Substitutions in a nanobody against a CopG domain protein

The target was a ribbon-helix-helix protein CopG domain-containing protein, possibly a single domain of it: MAGSVLPIRLDPVLKKRLTAKAKAEGRSVSEQVRYYALLAMIAEENPELPLSMIQDILEGDEQAKQGLLEPYPWGVL

The starting binder was a nanobody (VHH): QVQLVETGGGLVQPGGSLRLSCTASGFISEYYLMTWYRQAPGKQRELVAVILSIGGPTNYTDSVRGRFTISRDNTKNMVYLQMNSLKPEDTAVYYCNVSKSSSWGQGTQVTVSS

Backbone model:
């Protein structure tokens, strides 16, 4: 399944902060929420890892996917 | 739960190489980290290398960067640590771990001595 929708009600202040952070990081708001969710889950499961190492891993994954999607999206049918 | 078995340790001279293997049984999702840690006598366990569970990006602690390579066989539940240019400071028991697993294996001893 390429993805599914999970509707979530967000406090308006939190939504504004997520939107601003997403813009600063070059992500959509949905991508930013996904990133934070993965970061939090991985960090919780790996308490001995520096947060920066997890961030580097997730950012590297994003960059590889973005590089493969330029004019011909990787894995899109 | 994930169970982990480490193999491949041994005695090696400085400058030598070893390849460690970690066999994981159980379910591992695409966003779990697989890690190598090591613990020398009298020291706390320290991180060595990490890889995203499906063979994606890696990271390393500074003391091994450029010398060690973590990898995964995408068709198996196996993780490897290729250790090159070994130094006496690398002497330790090496453990692998999967992020959700709370179990530690017995580890595999690596001894680098002249």
């Amino acid at each position: 399944m390429a993805g599914s929708v999970l509707p979530i009600r967000l406090d308006p202040v939190l939504k504004k902060r997520l939107t601003a952070k997403a813009k600063a990081e070059g992500r959509s708001v949905s991508e930013q929420v996904r990133y934070y969710a993965l970061l939090a889950m991985i960090a919780e499961e790996n308490p001995e890892l520096p947060l920066s190492m997890i961030q580097d891993i997730l950012e590297g994954d994003e960059q590889a996917k973005q590089g493969l999607l330029e004019p011909y999206p990787w894995g899109v049918l | 739960q994930v169970q982990l078995v480490e193999t491949g340790g041994g005695l090696v001279q400085p400058g030598g190489s070893l390849r460690l293997s970690c066999t994981a049984s159980g379910f591992i999702s695409e966003y779990y980290l697989m890690t190598w840690y090591r613990q020398a006598p009298g020291k706390q366990r320290e991180l060595v290398a990490v890889i995203l569970s499906i063979g994606g990006p890696t990271n390393y602690t500074d003391s091994v960067r450029g010398r060690f390579t973590i990898s995964r066989d995408n068709t198996k539940n196996m993780v490897y640590l290729q250790m090159n240019s070994l130094k006496p400071e690398d002497t330790a028991v090496y453990y692998c771990n999967v992020s959700k697993s709370s179990s530690w294996g017995q580890g595999t001893q690596v001894t680098v001595s002249s």

The site combined a hydrophobic patch (target Leu38, Met41, Ile42, Leu49, Met53 and Ile57) with acidic residues, including Glu45, Glu48, Asp56 and Asp61. Binder Leu33, Leu47, Val50, Leu52 and Asn59 covered much of the patch, while binder Arg45 formed a salt bridge with target Glu48. Numbering is sequential along each chain and follows no antibody scheme.

All structures and effects on binding here are a prediction model's estimates, presumably reasonable but never measured. Each binder mutant was made from, and compared with, the best design so far, called the reference.

The first mutant changed isoleucine 28 to leucine and glycine 56 to serine, and predicted binding was weaker. Neither residue had touched the target steadily, and the mutant could not be placed reliably, so the contacts offered no explanation.

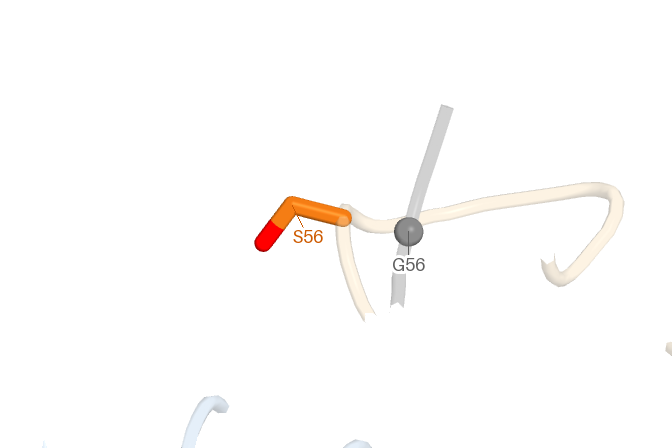
Glycine 56 to serine, with old side chains in gray, new in orange and target residues in blue, though none is near enough to appear here. Each close-up shows one of several predicted models, with close polar atoms joined by dashes; some don't hold up in repeat predictions, and the text doesn't count them.

Changing tyrosine 32 to leucine and glycine 56 to serine left predicted affinity about the same. In CDR1, Tyr32 had grazed target Glu45, whereas Leu32 lay against Met41 and Ile42. Binder Leu52 traded target Ile57 and Asp61 for Ile42, and binder Tyr37 left Glu48, so gains and losses may have cancelled. The reference stayed.

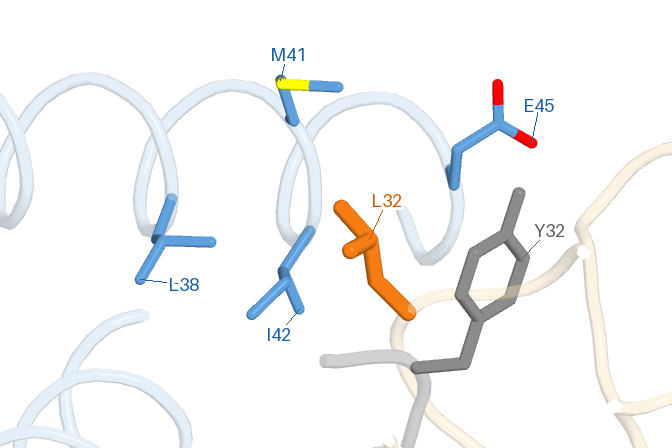
Tyrosine 32 to leucine, beside target Leu38, Met41, Ile42 and Glu45.

With tyrosine 31 to arginine and leucine 33 to arginine, the nanobody was less likely to bind, by the model. Tyr31 had hydrogen-bonded to target Arg34 and Lys65, and Leu33 had rested on Ile42. No dependable complex emerged, but arginine plausibly suited neither those positive partners nor the hydrophobic one.

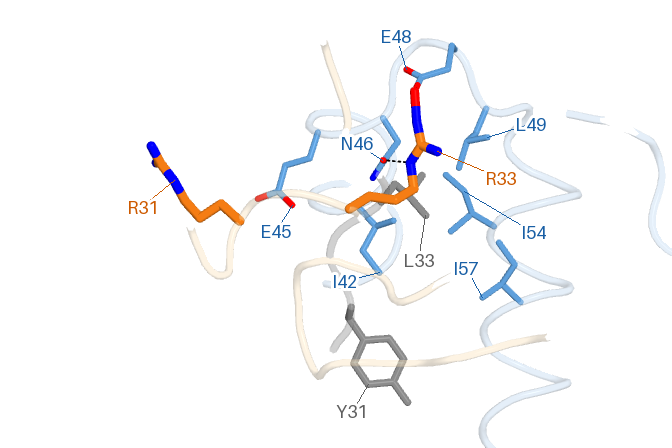
Leucine 33 and tyrosine 31 to arginine, with target Ile42, Glu45, Glu48 and Leu49.

Tyrosine 31 to proline, leucine 33 to aspartate and serine 99 to arginine were together expected to reduce affinity. The new arrangement was uncertain, but proline lacks the hydroxyl of Tyr31, and aspartate may have buried a charge against target Ile42.

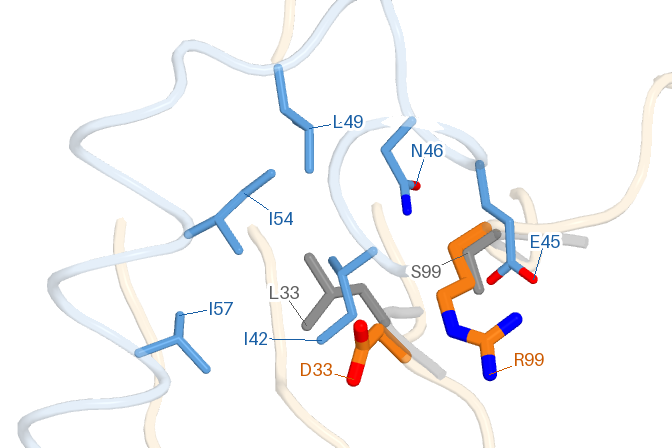
Leucine 33 to aspartate and serine 99 to arginine, overlaid on the earlier pose near target Ile42, Glu45 and Asn46.

The next mutant combined tyrosine 32 to glycine, leucine 33 to tyrosine and asparagine 59 to valine. Predicted binding weakened, with no clear placement. Asn59 had touched target Met53 and Ile57 and hydrogen-bonded to Asp56, which a valine side chain cannot do. Tyrosine may also have been too bulky beside target Ile42.

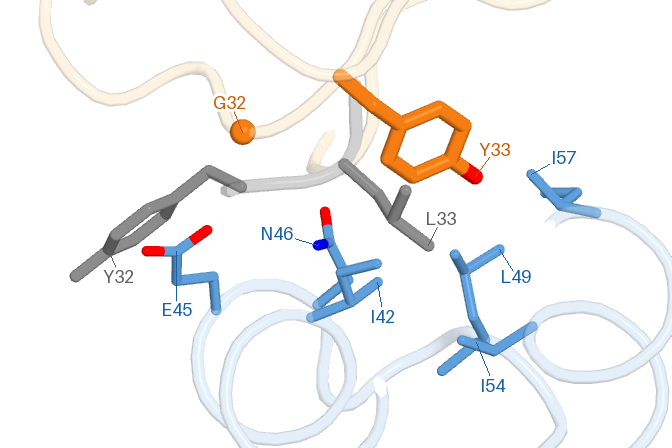
Leucine 33 to tyrosine and tyrosine 32 to glycine, near target Ile42, Glu45 and Ile57.

Tyrosine 31 to valine, tyrosine 32 to arginine and leucine 52 to methionine lowered predicted affinity. In CDR2, Leu52 had sat against target Ile57 and Asp61. Methionine is also hydrophobic but is longer and more flexible; with the new contacts unresolved, the CDR1 substitutions could equally have been responsible.

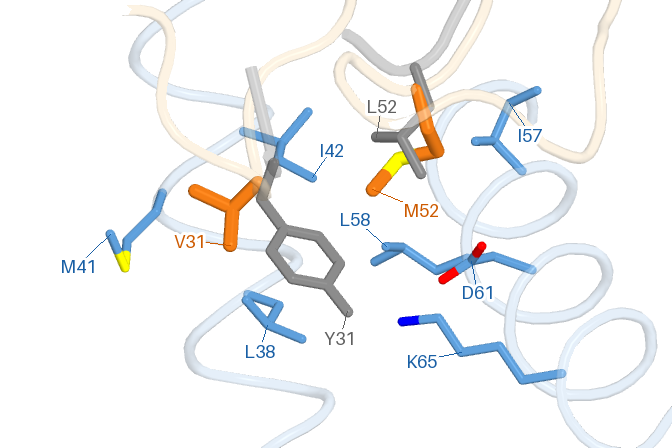
Leucine 52 to methionine and tyrosine 31 to valine, with target Leu38, Ile57, Asp61 and Lys65.

A mutant carrying leucine 33 to tyrosine, threonine 58 to isoleucine and serine 99 to arginine was less likely to bind, by the model, and had no trustworthy pose. In CDR3, Ser99 had only brushed target Glu45 and Asn46. Larger side chains there and at binder position 33 may have crowded the interface.

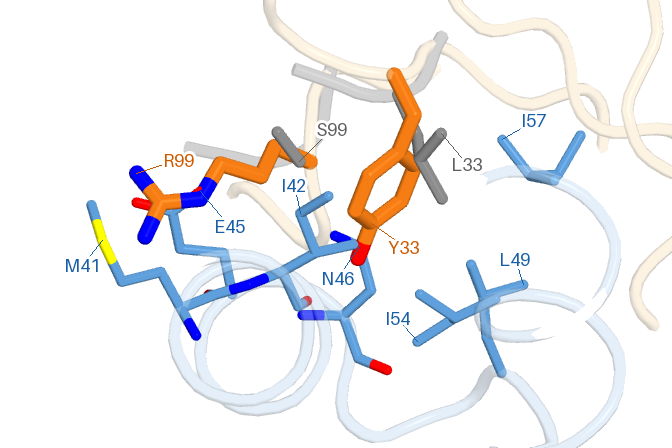
Leucine 33 to tyrosine and serine 99 to arginine, overlaid on the earlier pose near target Ile42, Glu45 and Asn46.

Isoleucine 54 to threonine and threonine 58 to serine were expected to enhance affinity, and this mutant became the reference. Before and after, binder residue 54 had no stable partner and residue 58 merely grazed target Ile57. Both side chains became smaller and less hydrophobic, but their contacts did not explain the gain.

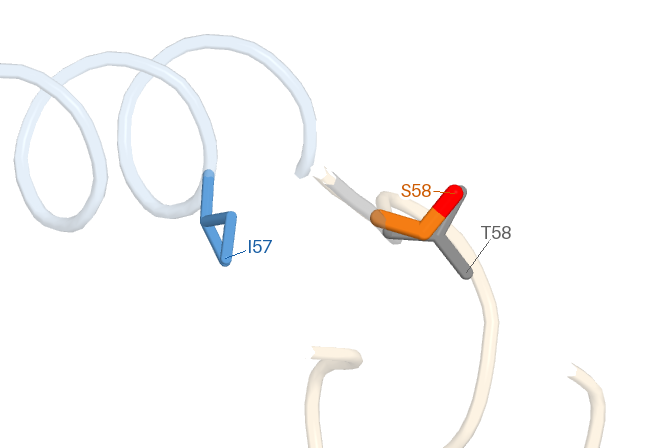
Threonine 58 to serine, beside target Ile57.

On this new reference, leucine 52 to arginine and valine 98 to leucine made predicted binding far weaker. Val98 had scarcely reached target Asn46, while Leu52 had covered Ile57 and Asp61. Arginine might seem a natural partner for that aspartate, but no reliable complex formed, perhaps because the nonpolar fit against Ile57 mattered more.

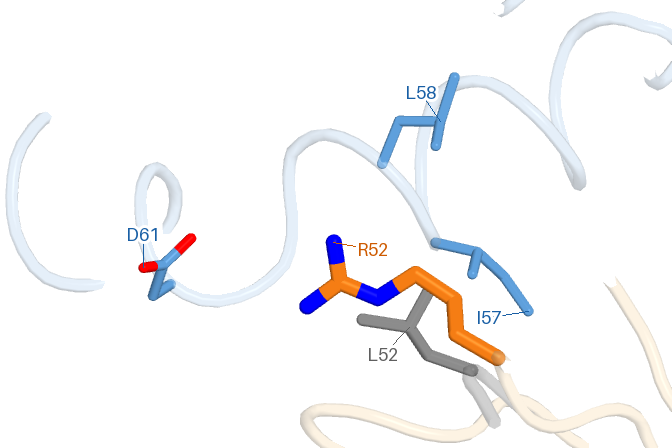
Leucine 52 to arginine, with target Ile57, Leu58 and Asp61.

Leucine 33 to serine, leucine 52 to threonine and serine 99 to valine were expected to reduce affinity greatly. In the reference, both leucines touched target Ile57, and Leu33 also met Ile42. The mutant's position was uncertain, but short polar side chains would probably cover these isoleucines poorly.

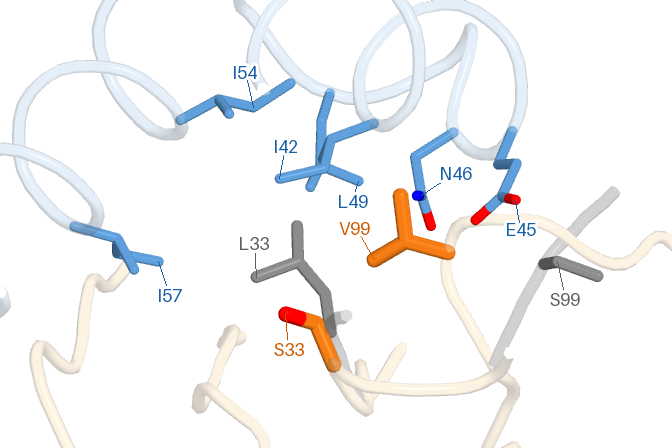
Leucine 33 to serine and serine 99 to valine, overlaid on the earlier pose near target Ile42, Asn46 and Ile57.

Pairing leucine 33 to tyrosine with serine 99 to asparagine made binding much less likely, by the model. As with the earlier Tyr33 mutants, no convincing pose appeared. This suggested too little room for a ring near target Ile42 and Ile57, although the tyrosine was never tested alone.

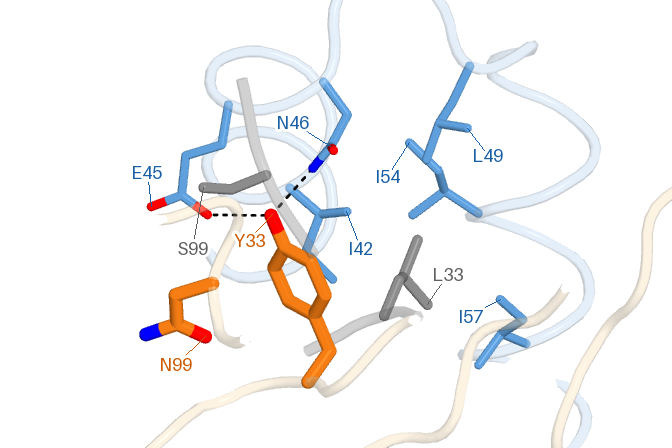
Leucine 33 to tyrosine and serine 99 to asparagine, with target Ile42, Glu45, Asn46 and Ile57.

After leucine 52 to glutamate and serine 58 to glycine, predicted binding was far weaker. The new contacts could not be established, but glutamate would have brought a negative charge toward target Asp61 while giving up leucine's hydrophobic contact with Ile57.

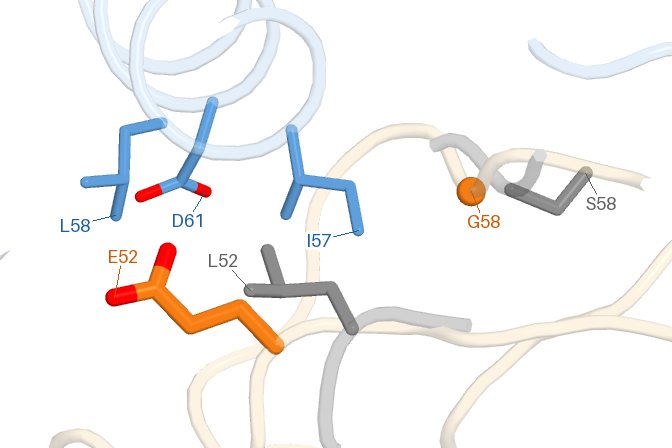
Leucine 52 to glutamate and serine 58 to glycine, near target Ile57, Leu58 and Asp61.

Threonine 35 to tyrosine, leucine 52 to asparagine and serine 58 to glycine sharply reduced expected affinity and left the complex ill defined. Thr35 had lightly touched target Leu49, where a ring may not have fitted, and polar asparagine was probably a poor partner for target Ile57.

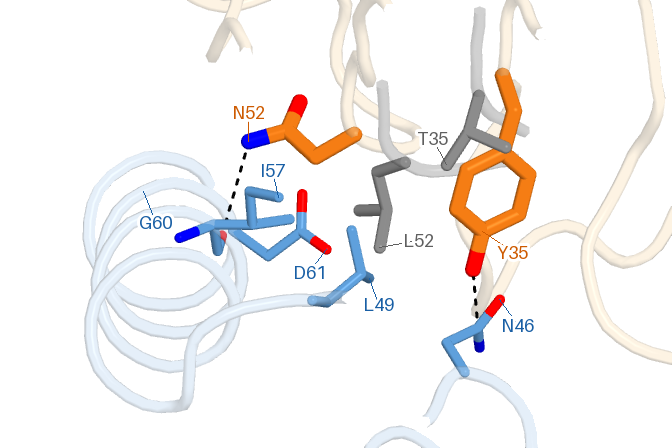
Leucine 52 to asparagine and threonine 35 to tyrosine, with target Asn46, Leu49, Ile57 and Asp61.

With leucine 52 to isoleucine, proline 57 to alanine and serine 58 to threonine, predicted binding was essentially unchanged, and the reference was kept. Ile52 and Ala57 preserved their predecessors' contacts with target Ile57 and Asp61, and Ala57 still met Gly60, although binder Val50 lost target Leu49. Position 52 apparently tolerated another branched hydrophobic residue of the same size.

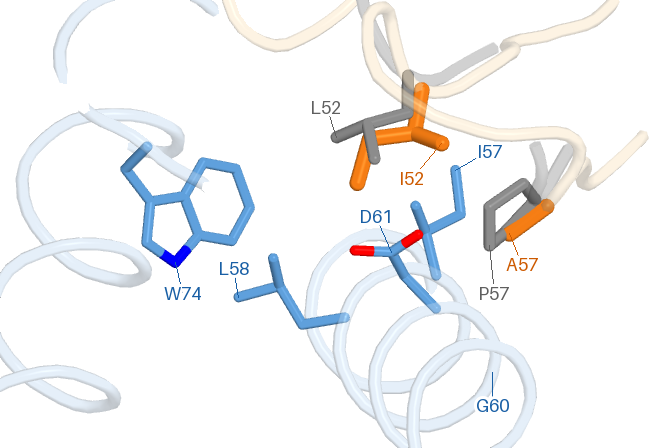
Proline 57 to alanine and leucine 52 to isoleucine, near target Ile57, Gly60, Asp61 and Trp74.

Tyrosine 32 to leucine, leucine 33 to valine and proline 57 to glycine strengthened predicted binding, and all were carried into a new reference. Tyr32 had by then rested on target Leu38 and Ile42; Leu32 instead met Met41 and Ile42. Val33 kept target Ile42 but released Ile57, and Gly57 only skimmed the surface. Binder Arg45 lost its salt bridge, and Asn59 lost target Ile57. A better aliphatic fit around Ile42 may have outweighed these losses, but no single substitution could be credited.

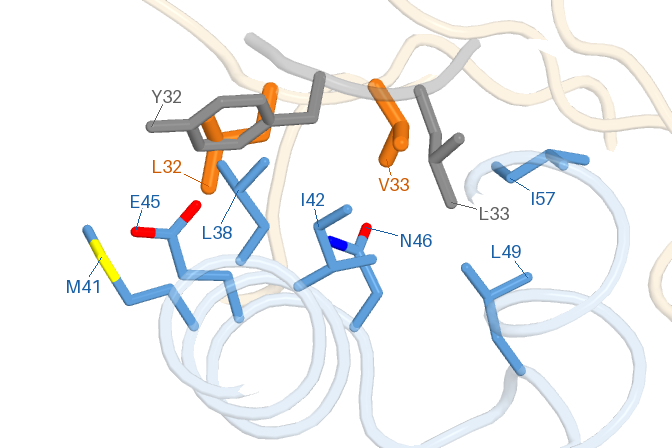
Tyrosine 32 to leucine and leucine 33 to valine, with target Leu38, Met41, Ile42 and Ile57.

Glycine 55 to lysine and serine 58 to tyrosine made the nanobody far less likely to bind, by the model. Lys55 reached target Asp61 but came close to the positive Arg34, while Tyr58 hydrogen-bonded to the backbone of target Tyr72. Binder Val50 lost target Leu49, and binder Lys100 lost its bond to the Glu44 backbone. Repulsion and these losses probably cost more than the new contacts returned.

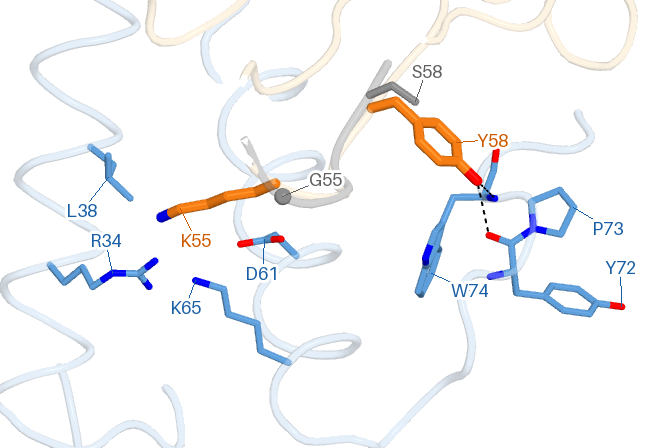
Glycine 55 to lysine and serine 58 to tyrosine, near target Arg34, Asp61 and Tyr72.

Isoleucine 28 to leucine, glycine 56 to serine and serine 102 to asparagine were expected to enhance affinity, and the mutant became the reference. Ser56 kept glycine's backbone hydrogen bond to target Asp61 and added one between the two backbones. Binder Tyr37 gained a hydrogen bond to target Glu48 and Asn59 regained Ile57, while Thr35 lost Leu49. Neither Leu28 nor Asn102 made steady contact. The first two substitutions had weakened predicted binding in the starting design, so the intervening changes or Asn102 presumably made the difference.

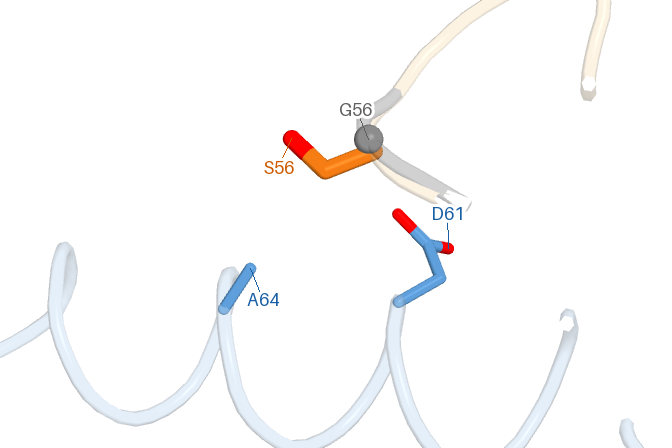
Glycine 56 to serine, beside target Asp61 and Ala64.

This mutant was the best overall, with far stronger predicted binding than the start and a moderately confident interface: QVQLVETGGGLVQPGGSLRLSCTASGFLSEYLVMTWYRQAPGKQRELVAVILSTGSGSNYTDSVRGRFTISRDNTKNMVYLQMNSLKPEDTAVYYCNVSKSNSWGQGTQVTVSS

It carried Leu28, Leu32, Val33, Thr54, Ser56, Gly57, Ser58 and Asn102.

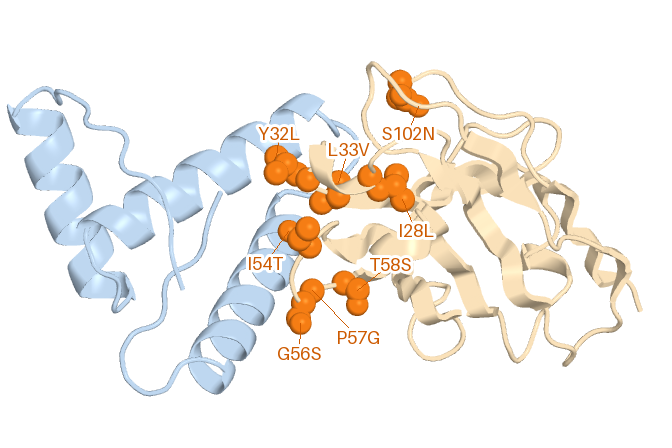
The final complex, with the target pale blue, the binder pale orange and side chains that differ from the start as orange spheres.

The predictions favored moderately sized aliphatic side chains over the hydrophobic patch: binder Leu32 on target Met41 and Ile42, Val33 on Ile42, and leucine or isoleucine at 52 on Ile57. Binder Leu47, Val50 and Asn59 completed the cover of target Leu49, Met53 and Ile57. Around this core, the favored design made hydrogen bonds from Tyr37 to target Glu48, from the Ser56 backbone to Asp61, and from Lys100 to the backbone of Glu44 and Glu45.

The predictions disfavored mutants with charged, polar or aromatic residues at binder position 33, charged or polar ones at 52, or a lysine at 55 near target Arg34. Mutants altering binder Tyr31 or Ser99 also fared poorly. Because substitutions always came in groups, these were trends, but they pointed toward fitting the hydrophobic patch closely and away from adding positive charge simply because the site was acidic.